Mutating a minibinder against a ricin-type beta-trefoil lectin domain

A phenylalanine on a beta strand, with acidic side chains nearby, is the landmark of this site. The target is a ricin-type beta-trefoil lectin domain protein from Gammaproteobacteria, and the binder is a helical protein of 89 residues. Every complex described here is a model, and every outcome is a prediction drawn from such models, with nothing measured.

Target sequence: MIVLRSESSQCLKADKAVAGAKTFVAACDLDQALQRWLLQNSQIQLENTQLCLSVNEISDGQPAVLSNCQKSPKQRWIYRNHSFIVGELALDFTDFPDPIAVFEYHGRANQRWEPLSQLKKLVT

Starting binder: MPLIDELRAAVDGGDVPGARRAIDQLLAIDVRTLSPAQRREVVDLLVRALRRMRAAGLSFAERAPAYRLATQALSEDADYEDFRAKVRQ

Co-folded model of the target and the binder:
């Protein structure tokens, strides 16, 4: 699971396990399949699926969505300074009930995430 | 400052499209050239603008320029967190 630093007890969750599904934060629950992520190959993959965290465009405010796992810059995440970076943008939670999105990196608490497993697969 | 006056008028009048236009114009300048008082006023106006935009149902992508302007106008992490909290309230 991937824990948001600015809202302790809130974790990254997919809305459903289908391509195009948006992501949100929800109360952390390891029994929720939609909160179980595999961090490998510079991808953030929903566990037991072929769906990867992605953006349709690397542009401010674009929602972070699931798409089929493929080699694309739009699914290539680097974990650096507790932030997940795609291109030059960070995975960002600004406000409820907004979907998780990408936004200009600034490194503040709403862009800081703590993965609880397999962190070493995403290098800075 | 004409761009700040434009933003203020739009926010005071509940003119969401006008506020968005003024925000885009302010992003095109270097807000670091504004005085501290001007930056404080811009931030206060952005809180009000974002509350109206949320009430109007604008998506985060549509609100993002306002947040970007706030990140440029505010230098301290604690000030940005306070800004986000005010928008939420």
């Amino acid at each position: 699971m991937i824990v948001l630093r600015s809202e302790s007890s809130q974790c990254l969750k997919a809305d459903k396990a289908v391509a195009g599904a948006k992501t949100f934060v929800a109360a952390c629950d390891l029994d929720q399949a939609l909160q179980r992520w595999l961090l490998q190959n510079s991808q953030i993959q929903l566990e037991n699926t072929q769906l990867c965290l992605s953006v349709n465009e690397i542009s401010d405010g674009q929602p972070a969505v699931l798409s089929n796992c493929q080699k694309s810059p739009k699914q290539r995440w680097i974990y650096r300074n507790h932030s997940f970076i795609v291109g030059e943008l960070a995975l960002d939670f600004t406000d409820f009930p907004d979907p998780i999105a990408v936004f200009e990196y600034h490194g503040r608490a709403n862009q800081r995430w703590e993965p609880l497993s397999q962190l070493k697969k995403l290098v800075t | 400052m004409p761009l700040i006056d434009e933003l203020r008028a739009a926010v005071d009048g509940g003119d969401v499209p006008g506020a968005r236009r003024a925000i885009d114009q302010l992003l095109a300048i270097d807000v670091r050239t504004l005085s501290p008082a001007q930056r404080r006023e811009v931030v206060d106006l952005l809180v009000r603008a974002l509350r109206r935009m949320r009430a109007a149902g604008l998506s985060f992508a549509e609100r993002a320029p306002a947040y970007r302007l706030a990140t440029q106008a505010l230098s301290e992490d604690a000030d940005y967190e306070d800004f986000r909290a005010k928008v939420r309230q």

The binder initially presents helix 4 to the target's Phe103, while helices 3 and 5 and a connecting loop meet the surrounding target loops. Each mutant is made from the current lead, meaning the best design so far, and compared with it. Mutations always refer to the binder.

Mutant 1. With p.Arg54Tyr, in helix 3, the modelled interface deteriorates. Arg54 forms a salt bridge with the target's Asp95 and a hydrogen bond to the backbone of its Phe96, whereas tyrosine only grazes target Asp98. A new backbone hydrogen bond from binder Thr71 to target Arg108 does not compensate. This acidic loop probably prefers a positive side chain, and the starting design remains the lead.

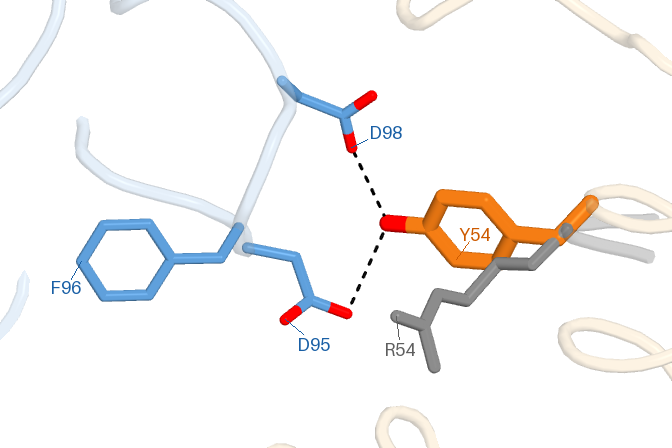
The p.Arg54Tyr site with target Asp95, Phe96 and Asp98; in the close-ups the old side chain is gray, the new one orange and the target's residues blue. Dashes in these pictures mark polar contacts in a single prediction; some don't hold up in repeat predictions, and the text doesn't count them.

Mutant 2. The helix 5 mutation p.Arg84Gln is predicted to weaken binding greatly. Arg84 donates hydrogen bonds to the target backbone at Phe93 and Thr94 and rests against Asn110. Glutamine can also donate, but it is shorter and neutral, which may be the problem. The mutant has no reliable placement on the target, so its contacts cannot be read.

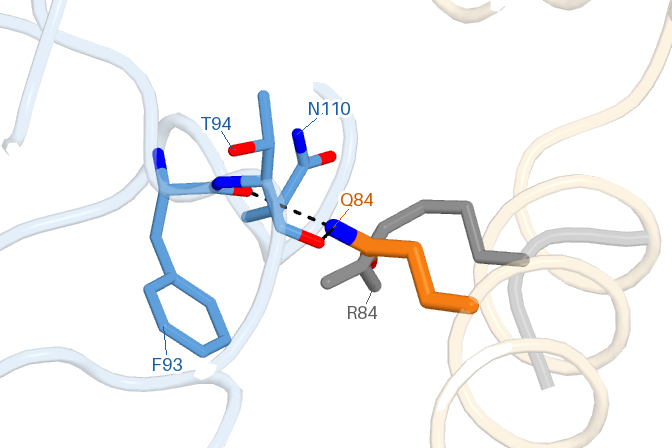
Close-up of p.Arg84Gln with target Phe93, Thr94 and Asn110.

Mutant 3. Replacing a helix 4 arginine, p.Arg63Tyr comes out behind in the prediction. The salt bridge to target Asp98 gives way to ring packing against target Phe96. Binder Arg54 and Tyr67 also settle against Phe96, but Arg54 loses its polar bonds, and binder Arg84 takes over the pairing with target Asp95. The added packing seems a poor trade for the charge pair at Asp98.

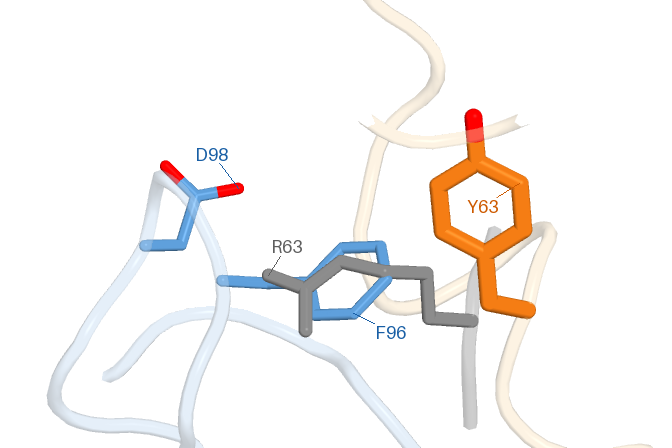
Close-up of p.Arg63Tyr with target Phe96 and Asp98.

Mutant 4. Further along helix 4, p.Thr71Trp is computed to be highly unfavorable. Threonine only brushes the target's Phe103, His106 and Arg108, which might suggest a gap to fill. With tryptophan, however, no dependable complex emerges. A likely reading is that the space cannot take a large ring.

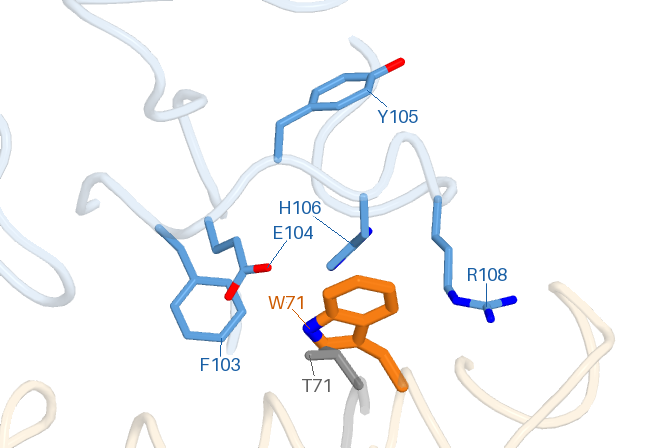
Close-up of p.Thr71Trp with target Phe103, Glu104, Tyr105, His106 and Arg108.

Mutant 5. For p.Arg63Leu, the modelled interface deteriorates sharply. Leucine suits a helix but cannot replace the salt bridge to target Asp98, and the binder's position becomes uncertain. Tyrosine and leucine both remove the charge, so that is the plausible shared cause. Tyrosine's contact with Phe96 may explain its smaller setback.

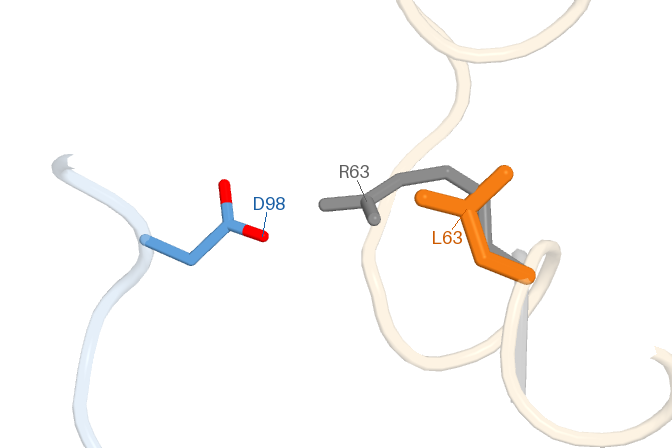
Close-up of p.Arg63Leu with target Asp98.

Mutant 6. In helix 5, p.Glu81Tyr comes out far behind in the prediction. The glutamate makes only glancing contact with target Ala109 and Asn110, and the tyrosine mutant yields no trustworthy arrangement. Crowding by the ring is possible, but such faint original contacts do not explain so large an effect.

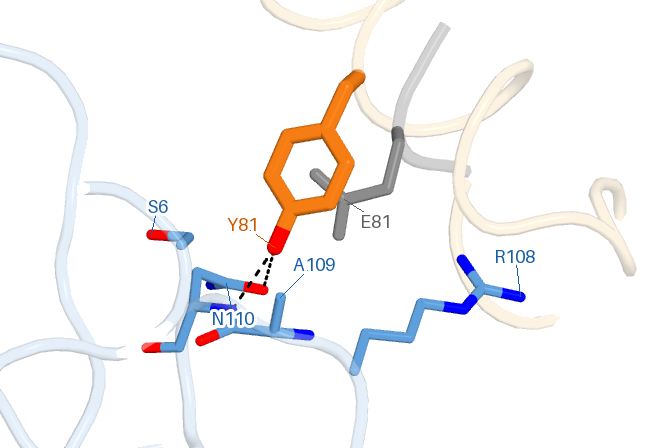
Close-up of p.Glu81Tyr with target Ser6, Arg108, Ala109 and Asn110.

Mutant 7. The mutation p.Arg68Asn, in helix 4, is predicted to weaken binding severely. Arg68 lies against target Phe103 and Glu104 while forming salt bridges with Asp60 and Glu104. Arginine suits such a spot because its long stem can cover a ring while its tip reaches carboxylates. Asparagine has neither the length nor the charge, and the model cannot place this mutant with confidence.

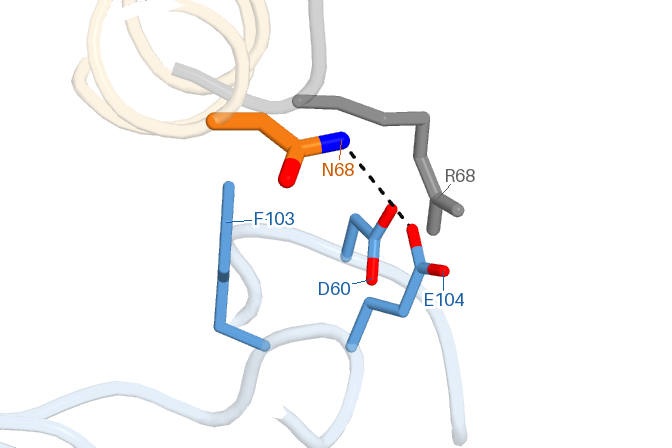
Close-up of p.Arg68Asn with target Asp60, Phe103 and Glu104.

Mutant 8. Shrinking a helix 5 side chain with p.Tyr80Val is computed to be strongly unfavorable. Tyr80 lies against target Arg108, and an aromatic face is a good partner for an arginine. Valine is probably too short to do the same, and its branching is less comfortable in a helix. No convincing bound arrangement is found.

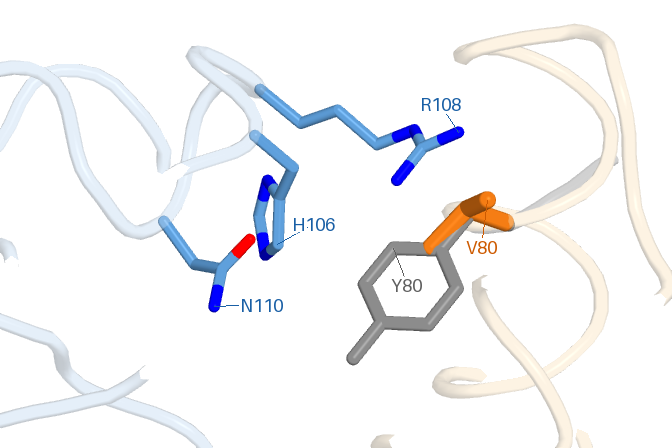
The p.Tyr80Val mutant laid onto the earlier design's pose, with target His106, Arg108 and Asn110.

Mutant 9. With p.Glu81Gly, the design comes out behind in the prediction. The light touch on target Ala109 and Asn110 disappears. Binder Arg32 gains a salt bridge to target Glu104, and some packing is added, but binder Arg54, Ala61 and Asp77 lose contacts with target Phe96, Gly61 and Arg108, respectively. Glycine may loosen helix 5, although that would not account for the tyrosine result at this position.

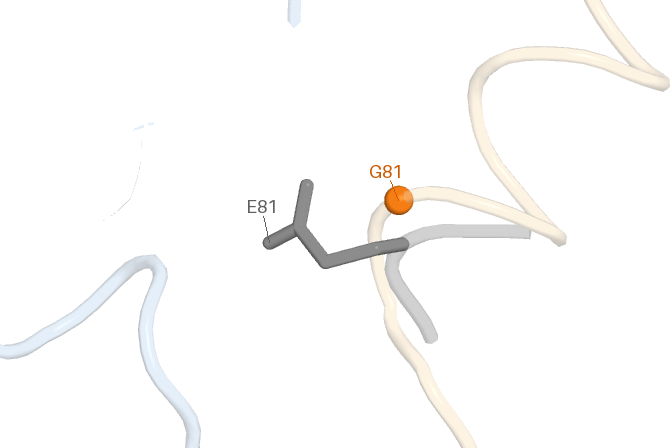
Close-up of p.Glu81Gly, with the old binder laid onto the new pose and no target residue near enough to draw.

Mutant 10. The modelled interface deteriorates with p.Phe60Lys, in helix 4. The phenylalanine spreads across target Gly61, Thr94, Asp98, Ala101 and Phe103. Lysine keeps contact with Thr94 and Phe103 and adds a hydrogen bond to Thr94, while binder Arg68 slips off Phe103. Burying a charge on this partly nonpolar patch may cost more than the hydrogen bond returns.

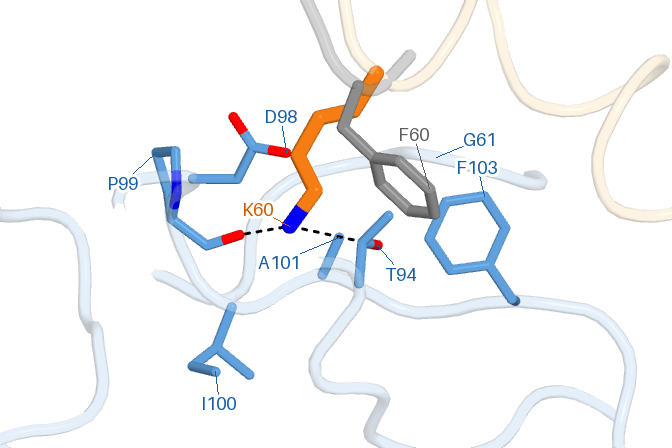
Close-up of p.Phe60Lys with nearby target residues, including Gly61, Thr94, Asp98, Ala101 and Phe103.

Mutant 11. At the same position, p.Phe60Pro leaves predicted binding about unchanged. Proline touches only target Asp98. Binder Arg54 also loses its hydrogen bond to Phe96, and binder Arg68 and Arg88 lose packing on Phe103 and Asp95. The contacts do not explain why this is tolerated, but the result suggests that lysine's trouble goes beyond losing the ring. The current lead keeps Phe60.

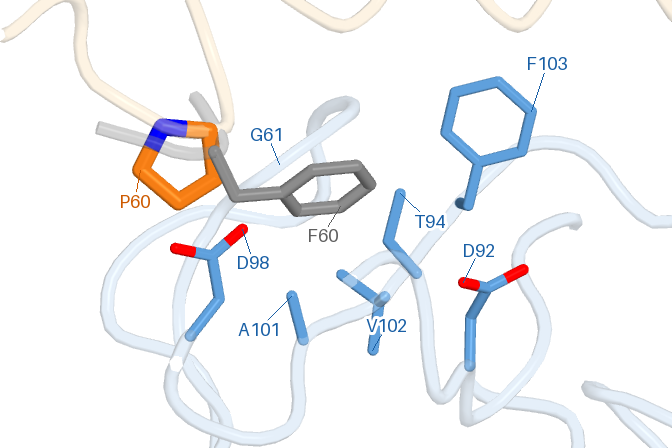
Close-up of p.Phe60Pro with nearby target residues, including Gly61, Thr94, Asp98, Ala101 and Phe103.

Mutant 12. A large weakening of binding is predicted for p.Arg84Thr. Threonine is unlikely to reach the target backbone at Phe93 and Thr94 as arginine does, and the complex is again poorly defined. Taken with glutamine, this suggests that polarity alone is insufficient without arginine's reach or charge.

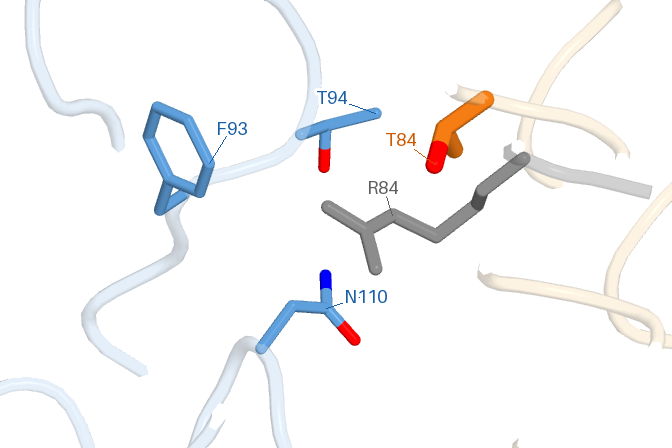
Close-up of p.Arg84Thr with target Phe93, Thr94 and Asn110.

Mutant 13. Trying an aromatic with p.Arg68Tyr is computed to be very unfavorable. Tyrosine could in principle cover target Phe103, but it cannot form salt bridges with Asp60 and Glu104, and no credible placement results. Since small and large neutral replacements both fare badly, the positive charge looks important.

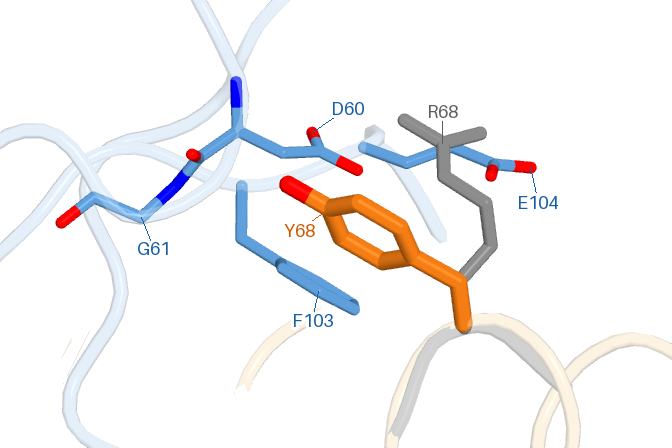
The p.Arg68Tyr mutant laid onto the earlier design's pose, with target Asp60, Gly61, Phe103 and Glu104.

Mutant 14. With p.Asp79Ser, in the loop before helix 5, the modelled interface improves greatly. Neither side chain holds a steady contact with the target. Elsewhere, binder Arg32 pairs with target Glu104, Arg68 presses against target Asp60, and Tyr67 moves from target Phe103 to Asp95. Binder Ala61 and Asp77 lose their packing on Gly61 and Arg108. The effect appears indirect, perhaps through a reshaped loop or less negative charge near an acidic site, and the contacts do not settle which. This mutant becomes the current lead.

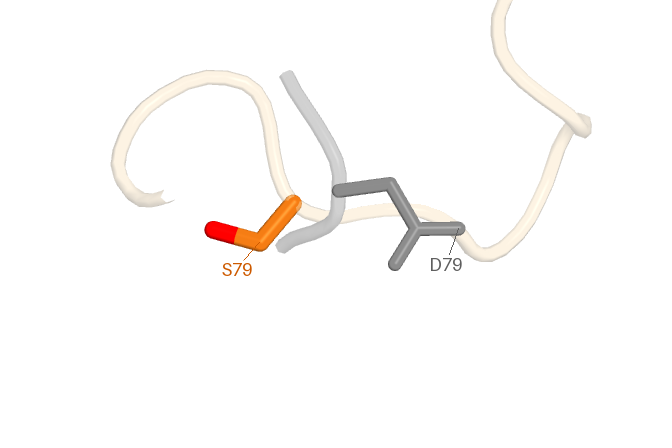
Close-up of p.Asp79Ser, with the old binder laid onto the new pose and no target residue near enough to draw.

Mutant 15. Added to the Ser79 lead, p.Thr71Tyr comes out far behind in the prediction. In that lead, Thr71 sits against target His106 and hydrogen bonds through its backbone to Arg108. With tyrosine the binder shifts, and the ring lands on target Phe24, Val25 and Phe96. Binder Tyr67 loses its hold on Asp95, and Glu81 leaves target Ser6. As with tryptophan, the ring seems too bulky for the original seat.

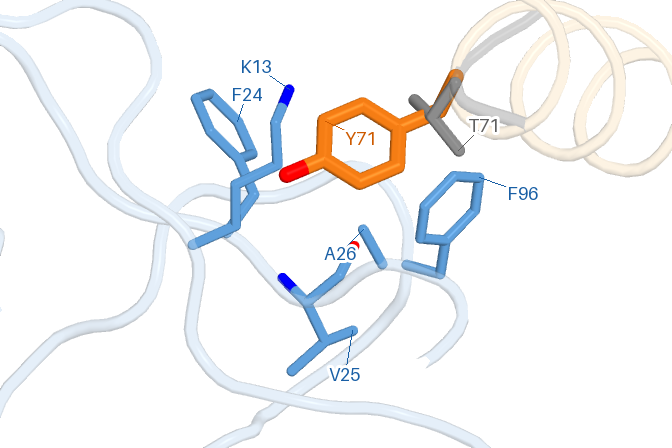
Close-up of p.Thr71Tyr, with the old binder laid onto the new pose and target Lys13, Phe24, Val25, Ala26 and Phe96.

Mutant 16. The helix 4 mutation p.Ala64Val is predicted to strengthen binding. Alanine touches target Phe103, and valine keeps that contact while extending to target Gly61. Binder Tyr67 also returns to Phe103, although Arg88 gives up a salt bridge to target Asp95 and a hydrogen bond to the Phe96 backbone. A modest gain in nonpolar bulk appears to fill the space beside the ring. Val64 joins Ser79 in the current lead.

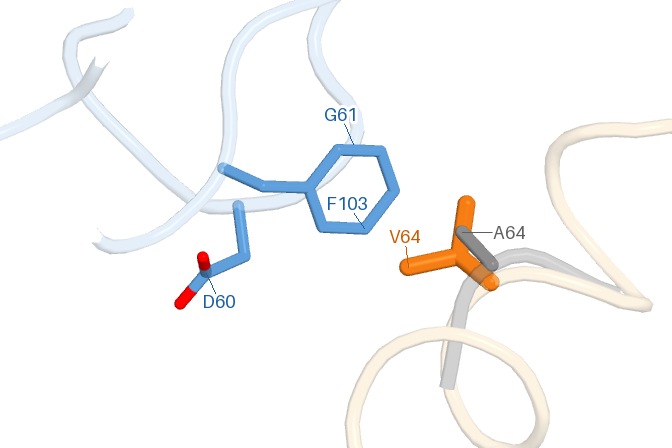
Close-up of p.Ala64Val with target Asp60, Gly61 and Phe103.

Mutant 17. In the loop after helix 4, p.Ser75Arg is computed to be strongly unfavorable. The backbone hydrogen bond to target Arg108 survives, but binder Tyr80 no longer lies against that arginine. A new positive charge near Arg108 may disturb the arrangement, which would fit the importance of Tyr80 suggested by its valine mutant. The mutation is dropped.

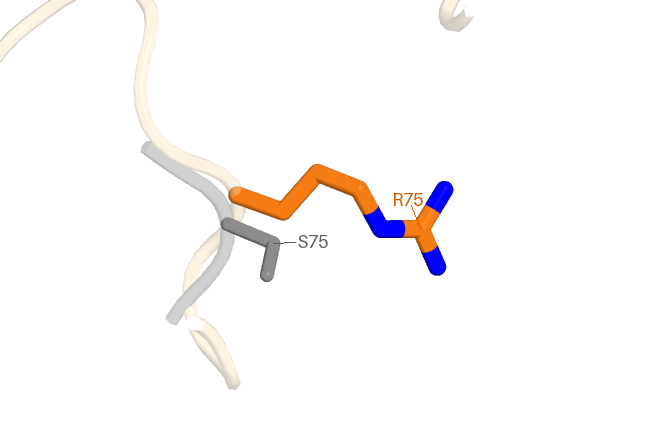
Close-up of p.Ser75Arg, with no target residue near enough to draw.

The best design overall is mutant 16, carrying p.Ala64Val and p.Asp79Ser. It comes out far ahead of the starting binder in the prediction, and its interface is modelled with confidence.

Final binder: MPLIDELRAAVDGGDVPGARRAIDQLLAIDVRTLSPAQRREVVDLLVRALRRMRAAGLSFAERVPAYRLATQALSEDASYEDFRAKVRQ

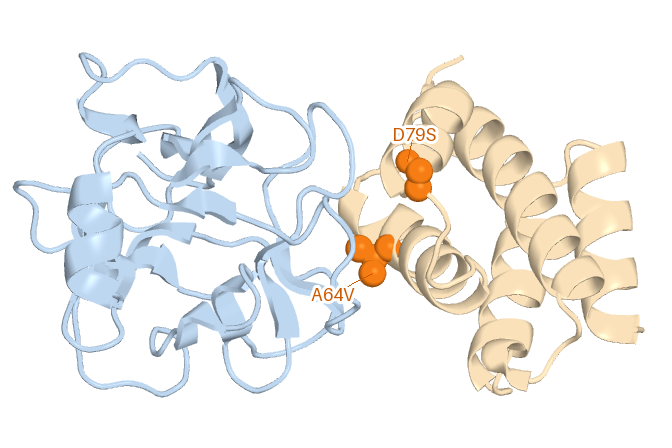
The whole final complex, with the target pale blue, the binder pale orange and the side chains that differ from the start as orange spheres.

What the predictions favor is a nonpolar center surrounded by well-placed arginines. Binder Phe60, Val64 and Tyr67 gather around target Phe103. Valine is preferred to alanine at position 64, while position 60 tolerates proline but fares worse with lysine. Around them, binder Arg54 pairs with target Asp95, Arg63 with Asp98, and Arg68 with Asp60. Binder Arg84 now pairs with target Glu7 and lies against Phe93 and Asp95. Every neutral replacement tried at these arginines is predicted to weaken binding. Binder Arg32 also reaches target Glu104, though its role is untested.

Target Arg108 calls for different chemistry: backbone hydrogen bonds from binder Thr71, Leu74 and Ser75, and the aromatic face of Tyr80. Nearby, the models prefer serine to aspartate at binder position 79, and they favor keeping Glu81, which ends up hydrogen bonded to target Ser6 and the Asn110 backbone. The changes to avoid, on these predictions, are large rings at binder position 71, arginine at 75, a small side chain such as valine at 80, and tyrosine or glycine at 81.